A binder for YlyA, an uncharacterized protein from Bacillus subtilis, faces a mixed chemical problem: it must cover exposed aromatic and aliphatic side chains while accommodating the charged groups among them. Every structure and binding effect described here is predicted by computation rather than measured.

Target sequence: MNDQLTAIYTELLLMKEELQSRLFEYSCFQVSTSPQAAINQKQKATLIYHIKEELQDVLLALSKIENGTFGYCEETGAPIPLAKLAVLPTARTANDFLYSVQFEKKTLPIWKSTDIEYGQALYE

Starting minibinder: MEKIYETFNIGGENVEAKYFVEDGILHVYVLEDGEWKHYKFEVNYDTLDMKPIEPLPEPINELAIVIVRKVRYALEREIFLSLKQ

The predicted pose of the binder on its target:
Amino acid sequence: MNDQLTAIYTELLLMKEELQSRLFEYSCFQVSTSPQAAINQKQKATLIYHIKEELQDVLLALSKIENGTFGYCEETGAPIPLAKLAVLPTARTANDFLYSVQFEKKTLPIWKSTDIEYGQALYE
Amino acid sequence: MEKIYETFNIGGENVEAKYFVEDGILHVYVLEDGEWKHYKFEVNYDTLDMKPIEPLPEPINELAIVIVRKVRYALEREIFLSLKQ
């Protein structure tokens, strides 16, 4: 594993630990039984959903490094430069480095369905 | 959140930025050719999405993704702490 890939792997491990810690902390706190509890539970669920989605991306990237498939666009098979992946290690396609693509594909409408399980949302 | 000054390595180049959220706007200042350029994002506090008020120049896209991710983590923490009380 070269020095740049090792640095990316280390960063992904730090991201994983941070996300797992937040997921545990945010999942374990109790919301009061006041009339606002339903609204607060929805905000809590939204925070947890976002953490779970990011954690899935991090775990996939780690798995790719461990099995030797990291660094290729999932759509075209073309290599993605490690200098770009150092900026966004969870990128899966060459277009993921455009802000508009990140904003339009990963924001709201896809995950609002109660039927979306994490992992399945990636295909919709 | 507090005003942050940070240097990023983007494509092998060091990029200096200052960023903060004020009144529902994420302000990002980037040092470009000796001049601080100002970019603004509207923050949606229900979704934590951050929409640029004007289209971003292509060289800023990667930096914006990194900064917005950091800001989202900070805002998520603030929301969590407010819910805990």

Each trial alters the best design so far. Swaps and bare position numbers refer to the binder; residues with three-letter names belong to the target unless marked otherwise.

## Trial 1

Q: Arginine 69, on the binder's helix, forms a salt bridge with Glu54 and a hydrogen bond with Thr90, while lysine 84 grazes Phe29. What follows from swapping arginine 69 to valine and lysine 84 to isoleucine?

A: The result is far inferior by the score. No reliable complex emerges, so blaming the loss of a charged partner at 69 is only an inference.

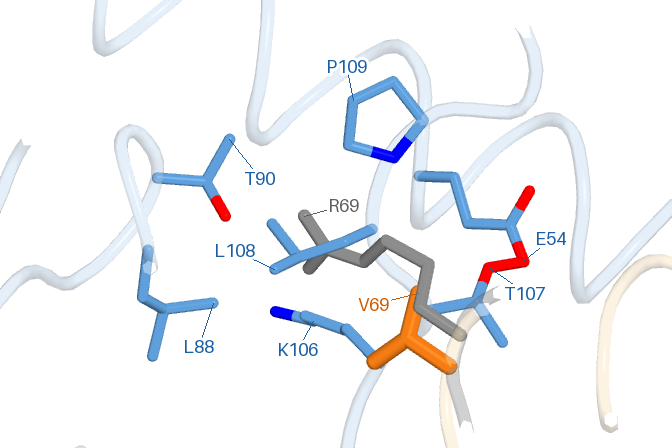
Arginine 69 to valine near Glu54 and Thr90, with the old side chain gray, the new orange and target residues blue. Throughout, dashed lines are the polar contacts of just the one model drawn; the description keeps to bonds found in a majority of the models.

## Trial 2

Q: Helix position 65 nestles among Leu88, Phe97, Tyr99 and Gln102. How does isoleucine 65 to phenylalanine fare alongside arginine 69 to serine?

A: By the score, it is inferior. The ring adds Leu98, but serine holds no lasting contact. The missing salt bridge or the extra bulk could be responsible.

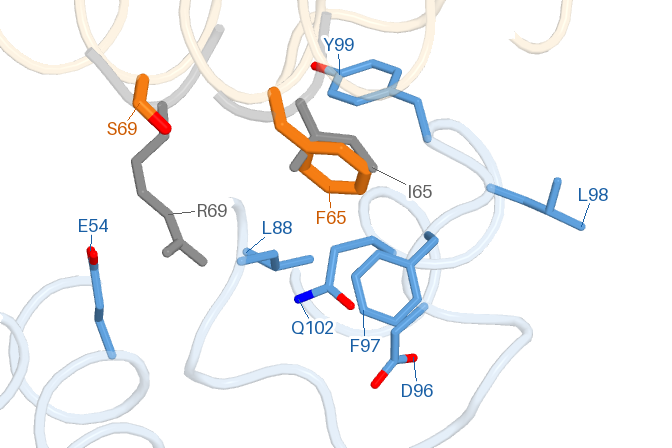
Isoleucine 65 to phenylalanine and arginine 69 to serine, with Glu54, Leu88 and Tyr99.

## Trial 3

Q: Loop position 46 brushes Thr46, and strand position 49 rests on Phe103. What about aspartate 46 to glutamine with aspartate 49 to lysine?

A: The score hardly moves. Glutamine stays peripheral, while lysine reaches Lys106 and hydrogen-bonds to Thr107 and the Phe103 backbone. Packing lost elsewhere may offset this.

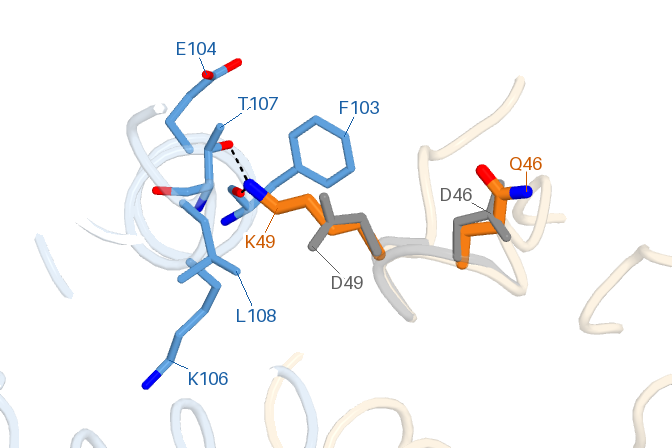
Aspartate 49 to lysine and aspartate 46 to glutamine, with Phe103, Lys106 and Thr107.

## Trial 4

Q: Helix position 79 leans on Leu47. Does isoleucine 79 to methionine, with aspartate 46 to threonine in the loop, change anything?

A: The designs score about level. Methionine extends to Gln43 and position 46 makes a backbone hydrogen bond to Thr46, apparently without net benefit.

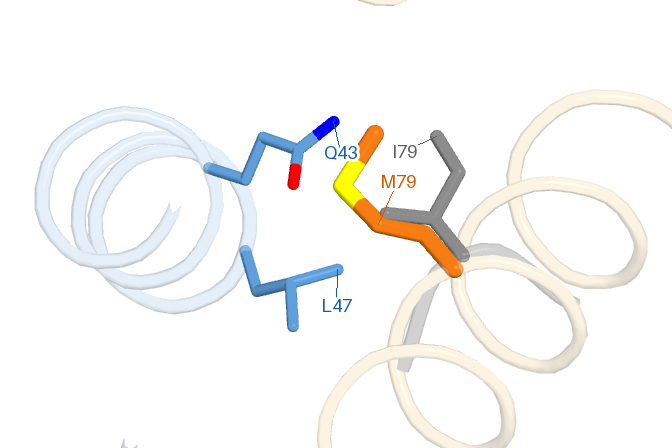
Isoleucine 79 to methionine beside Gln43 and Leu47.

## Trial 5

Q: Position 10, on the first strand, meets Val87, and loop position 47 skims His50. What comes of isoleucine 10 to phenylalanine and threonine 47 to methionine?

A: It is roughly a tie. Position 47 gains a backbone hydrogen bond to His50, and phenylalanine still meets Val87, perhaps just repeating isoleucine's job.

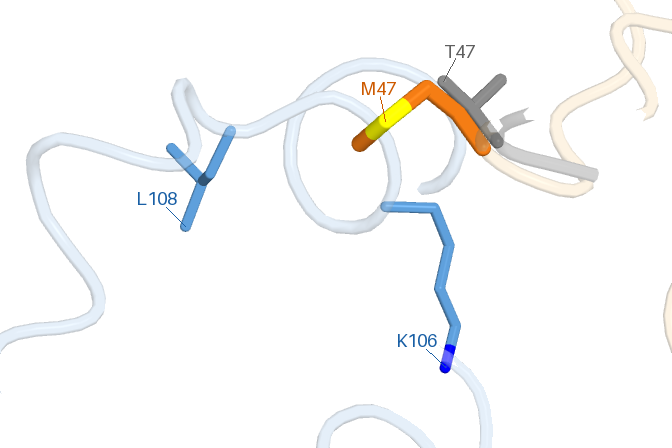
Threonine 47 to methionine, with Lys106 and Leu108.

## Trial 6

Q: Strand position 51 lies against Phe103, and helix position 68 against Tyr99. How do lysine 51 to tryptophan and valine 68 to glutamate compare?

A: This pair is inferior by the score. Tryptophan adds Gln102 and Lys106, and glutamate hydrogen-bonds to Tyr99, but binder Asn61 loses its bond to that residue's backbone. Partly burying a charge may cost more than the new contacts repay.

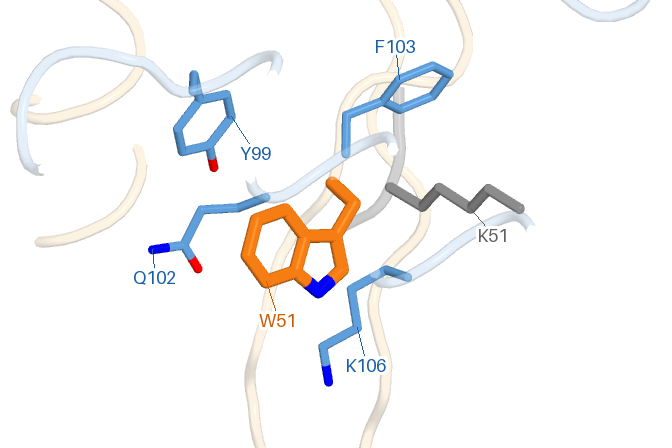
Lysine 51 to tryptophan near Gln102, Phe103 and Lys106.

## Trial 7

Q: Positions 49 and 51 both touch Phe103. What happens with aspartate 49 to leucine and lysine 51 to proline?

A: Little changes in the score. Both keep Phe103 and leucine adds Lys106, suggesting that this patch accepts varied side chains.

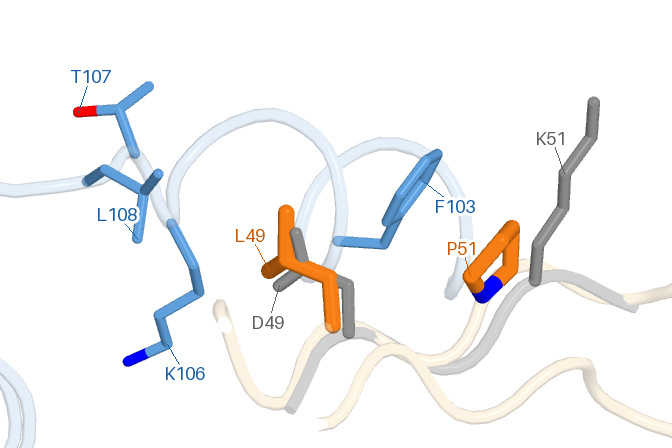
Aspartate 49 to leucine and lysine 51 to proline beside Phe103 and Lys106.

## Trial 8

Q: Helix position 80 covers Glu25, Tyr26 and Phe29, while 69 pairs with Glu54. What do phenylalanine 80 to histidine and arginine 69 to lysine do?

A: They leave the score about even. Lysine keeps the salt bridge, though close to the positive Lys105, and histidine keeps the packing while hydrogen-bonding to Glu25. Both seem to preserve the existing chemistry.

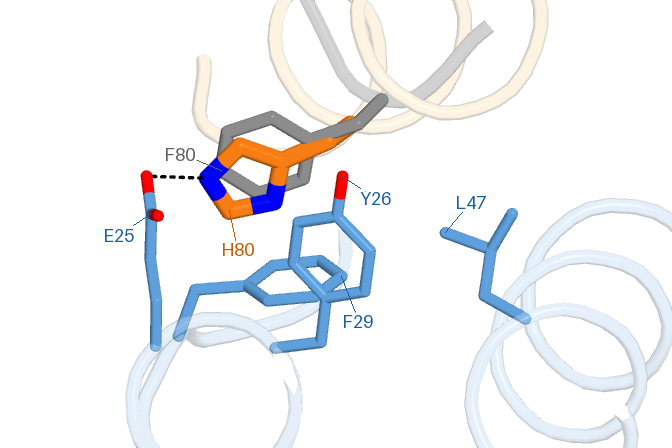
Phenylalanine 80 to histidine among Glu25, Tyr26 and Phe29.

## Trial 9

Q: On the helix, position 73 touches Leu19 and hydrogen-bonds with Glu54 and Arg22, while 76 rests on Leu47. How about tyrosine 73 to asparagine with glutamate 76 to glutamine?

A: The variant is probably inferior by the score, so the starting design remains the best so far. Both amides hydrogen-bond to Arg22, which may not make up for the ring's lost packing.

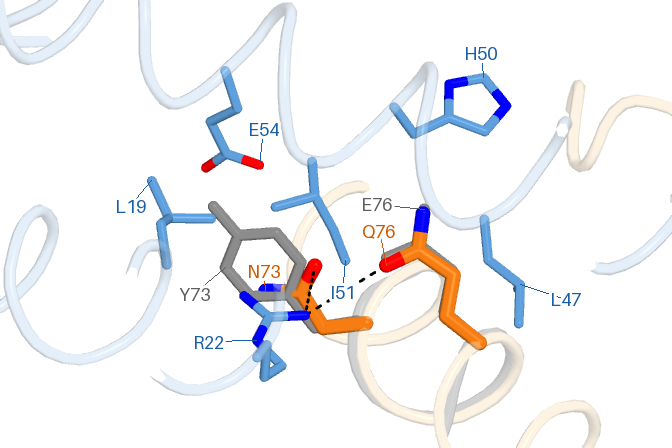
Tyrosine 73 to asparagine and glutamate 76 to glutamine, with Leu19, Arg22 and Leu47.

## Trial 10

Q: Helix position 72 only grazes Glu54, and 76 still rests on Leu47. What results from arginine 72 to lysine and glutamate 76 to asparagine?

A: This design is superior by the score, and both swaps carry forward. Lysine merely brushes Lys106, whereas asparagine hydrogen-bonds to Tyr26 and the Leu47 backbone and fits against Leu47 and Ile51. Binder Tyr73 shifts from Glu54 to Glu18. A short neutral amide plausibly suits this partly nonpolar spot, though neither swap is tested alone.

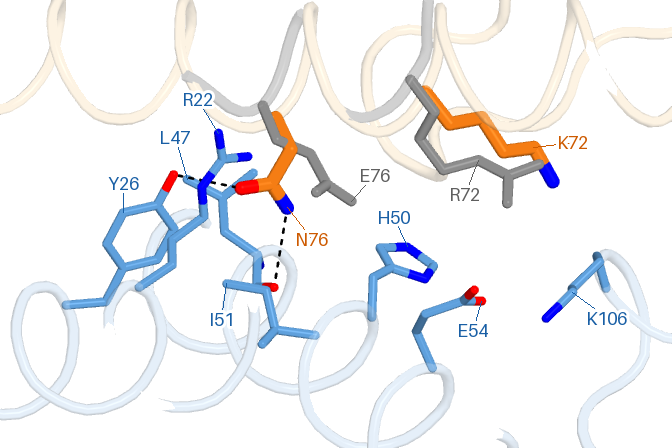
Glutamate 76 to asparagine and arginine 72 to lysine, with Tyr26, Leu47, Ile51 and Lys106.

## Trial 11

Q: Helix position 64 touches Tyr99, and 84 now lies on Phe29 and forms a salt bridge with Glu25. Where do alanine 64 to methionine and lysine 84 to glutamine lead?

A: To a design slightly superior by the score, so both stay. Glutamine keeps Phe29 without the salt bridge. Methionine remains on Tyr99 and may cover its ring more fully.

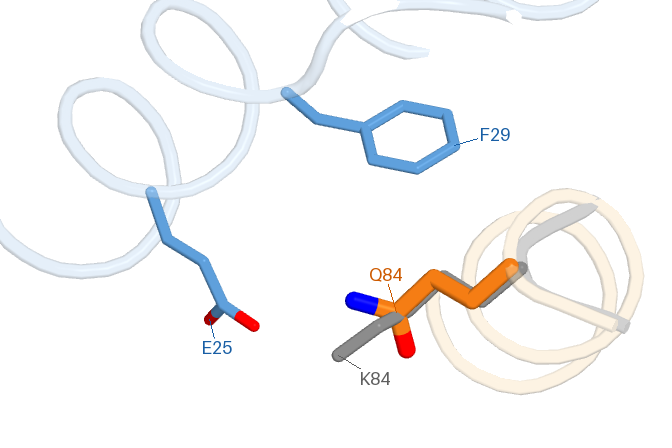
Lysine 84 to glutamine near Glu25 and Phe29.

## Trial 12

Q: Helix position 62 pairs with the target's Lys84 and touches Phe97; position 69 pairs with Glu54 and touches Leu88. What of glutamate 62 to isoleucine with arginine 69 to glutamate?

A: Slightly superior by the score, this becomes the best design so far. Isoleucine lies against the target's Lys84, Val87 and Phe97. The new glutamate sits near the like-charged Glu54 but forms a salt bridge with Lys106. Nonpolar packing and a replacement charge partner may outweigh the repulsion.

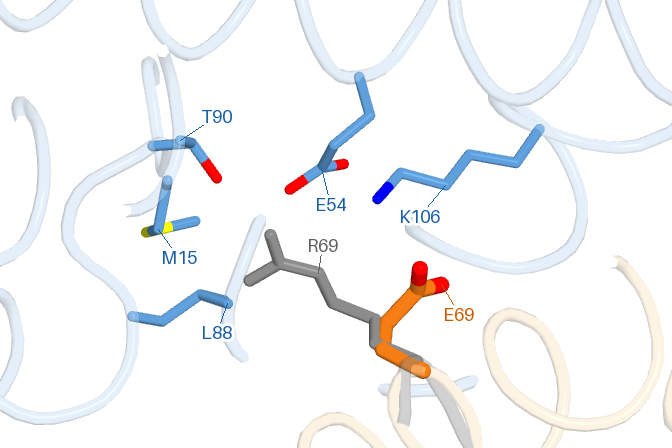
Arginine 69 to glutamate, with Glu54, Leu88 and Lys106.

## Trial 13

Q: Position 65 now contacts Leu88, Phe97, Leu98, Tyr99 and Gln102, while 72 skims Lys106. How do isoleucine 65 to valine and lysine 72 to arginine fare?

A: They score much the same and are not kept. Valine gives up Phe97 and Leu98, while arginine settles against His50 and Lys106, possibly in compensation.

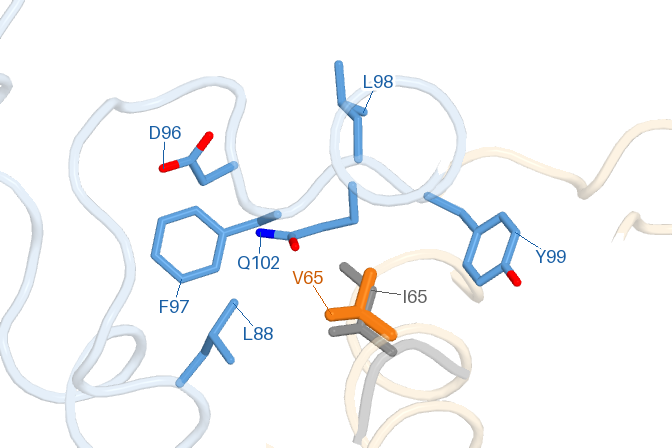
Isoleucine 65 to valine among Leu88, Phe97 and Tyr99.

## Trial 14

Q: Position 68 meets Tyr99, and 80 spans Glu25, Tyr26, Phe29 and Leu47. What follows from valine 68 to threonine and phenylalanine 80 to valine?

A: The score is essentially unchanged. Threonine retains Tyr99, and valine trades Glu25 for Lys44, so a ring at 80 appears optional.

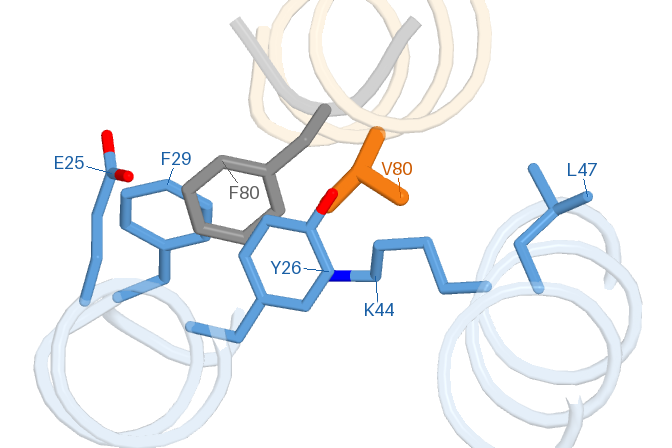
Phenylalanine 80 to valine near Tyr26, Phe29, Lys44 and Leu47.

## Trial 15

Q: Helix positions 58 and 72 scarcely reach Leu98 and Lys106, respectively. What about glutamate 58 to tyrosine with lysine 72 to histidine?

A: The score rates this inferior. Tyrosine engages Leu98 and Tyr123, and histidine meets His50. However, binder Phe41 leaves Tyr99 and binder Asp49 leaves Phe103, so gains at the edge may come at the centre's expense.

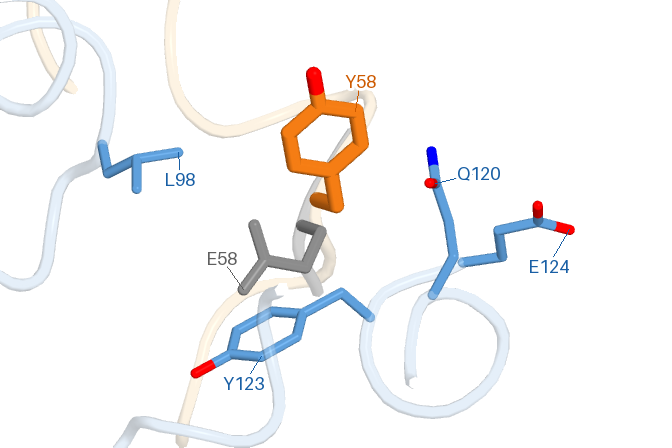
Glutamate 58 to tyrosine beside Leu98 and Tyr123.

## Trial 16

Q: Strand position 41 rests on Tyr99, while helix position 61 touches Leu98 and hydrogen-bonds to the Tyr99 backbone. What do phenylalanine 41 to leucine and asparagine 61 to glutamine bring?

A: A comparable score, and neither is kept. Both contact Tyr99 and the backbone bond survives, which likely explains the tolerance.

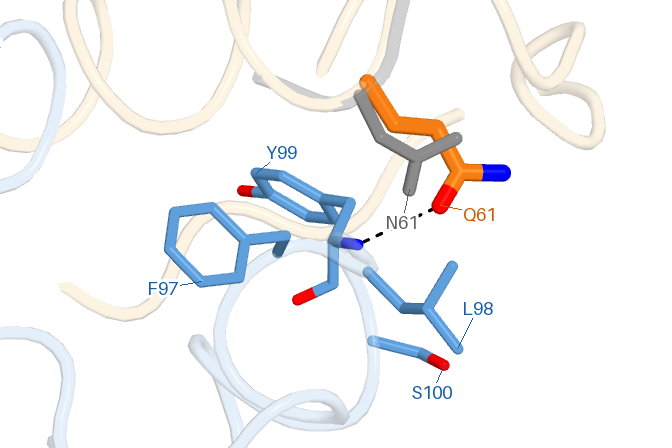
Asparagine 61 to glutamine near Leu98 and Tyr99.

## What this target wants

The overall best design comes from trial 12 and is far superior to the start by the score. This binder carries Ile62, Met64, Glu69, Lys72, Asn76 and Gln84.

Final sequence: MEKIYETFNIGGENVEAKYFVEDGILHVYVLEDGEWKHYKFEVNYDTLDMKPIEPLPEPINILMIVIVEKVKYALNREIFLSLQQ

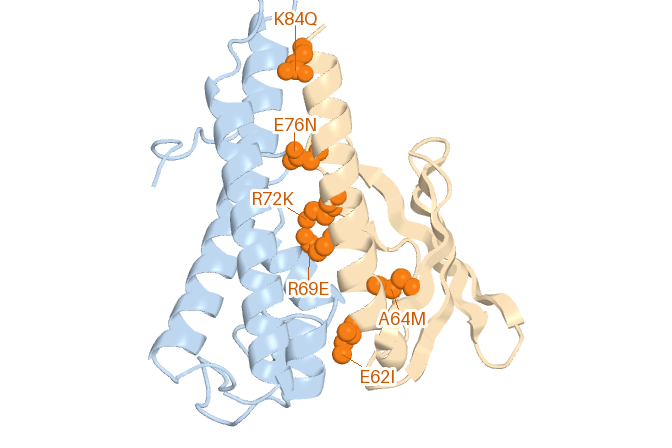
The final complex, with the target pale blue, the binder pale orange and side chains that differ from the start as orange spheres.

The predictions favor a largely nonpolar surround for Tyr99, built from binder positions 41, 52, 56, 64, 65 and 68, with an amide at 61 bonding to that tyrosine's backbone. Isoleucine at 62 extends the packing toward Val87 and Phe97, while varied side chains at 49 and 51 can cover Phe103.

Further along the helix, they favor a long charged residue at 69 that finds a partner, either Glu54 or Lys106. Tyrosine at 73, asparagine at 76 and packing side chains at 79, 80 and 83 complete the interface around Tyr26, Phe29 and Leu47.

They disfavor designs with short uncharged residues at 69 or glutamate at 68, and probably those lacking the ring at 73. New aromatic rings at 51, 58, 65 or 72 also appear in inferior designs despite adding contacts. Because every swap comes paired with another, each of these preferences remains an inference.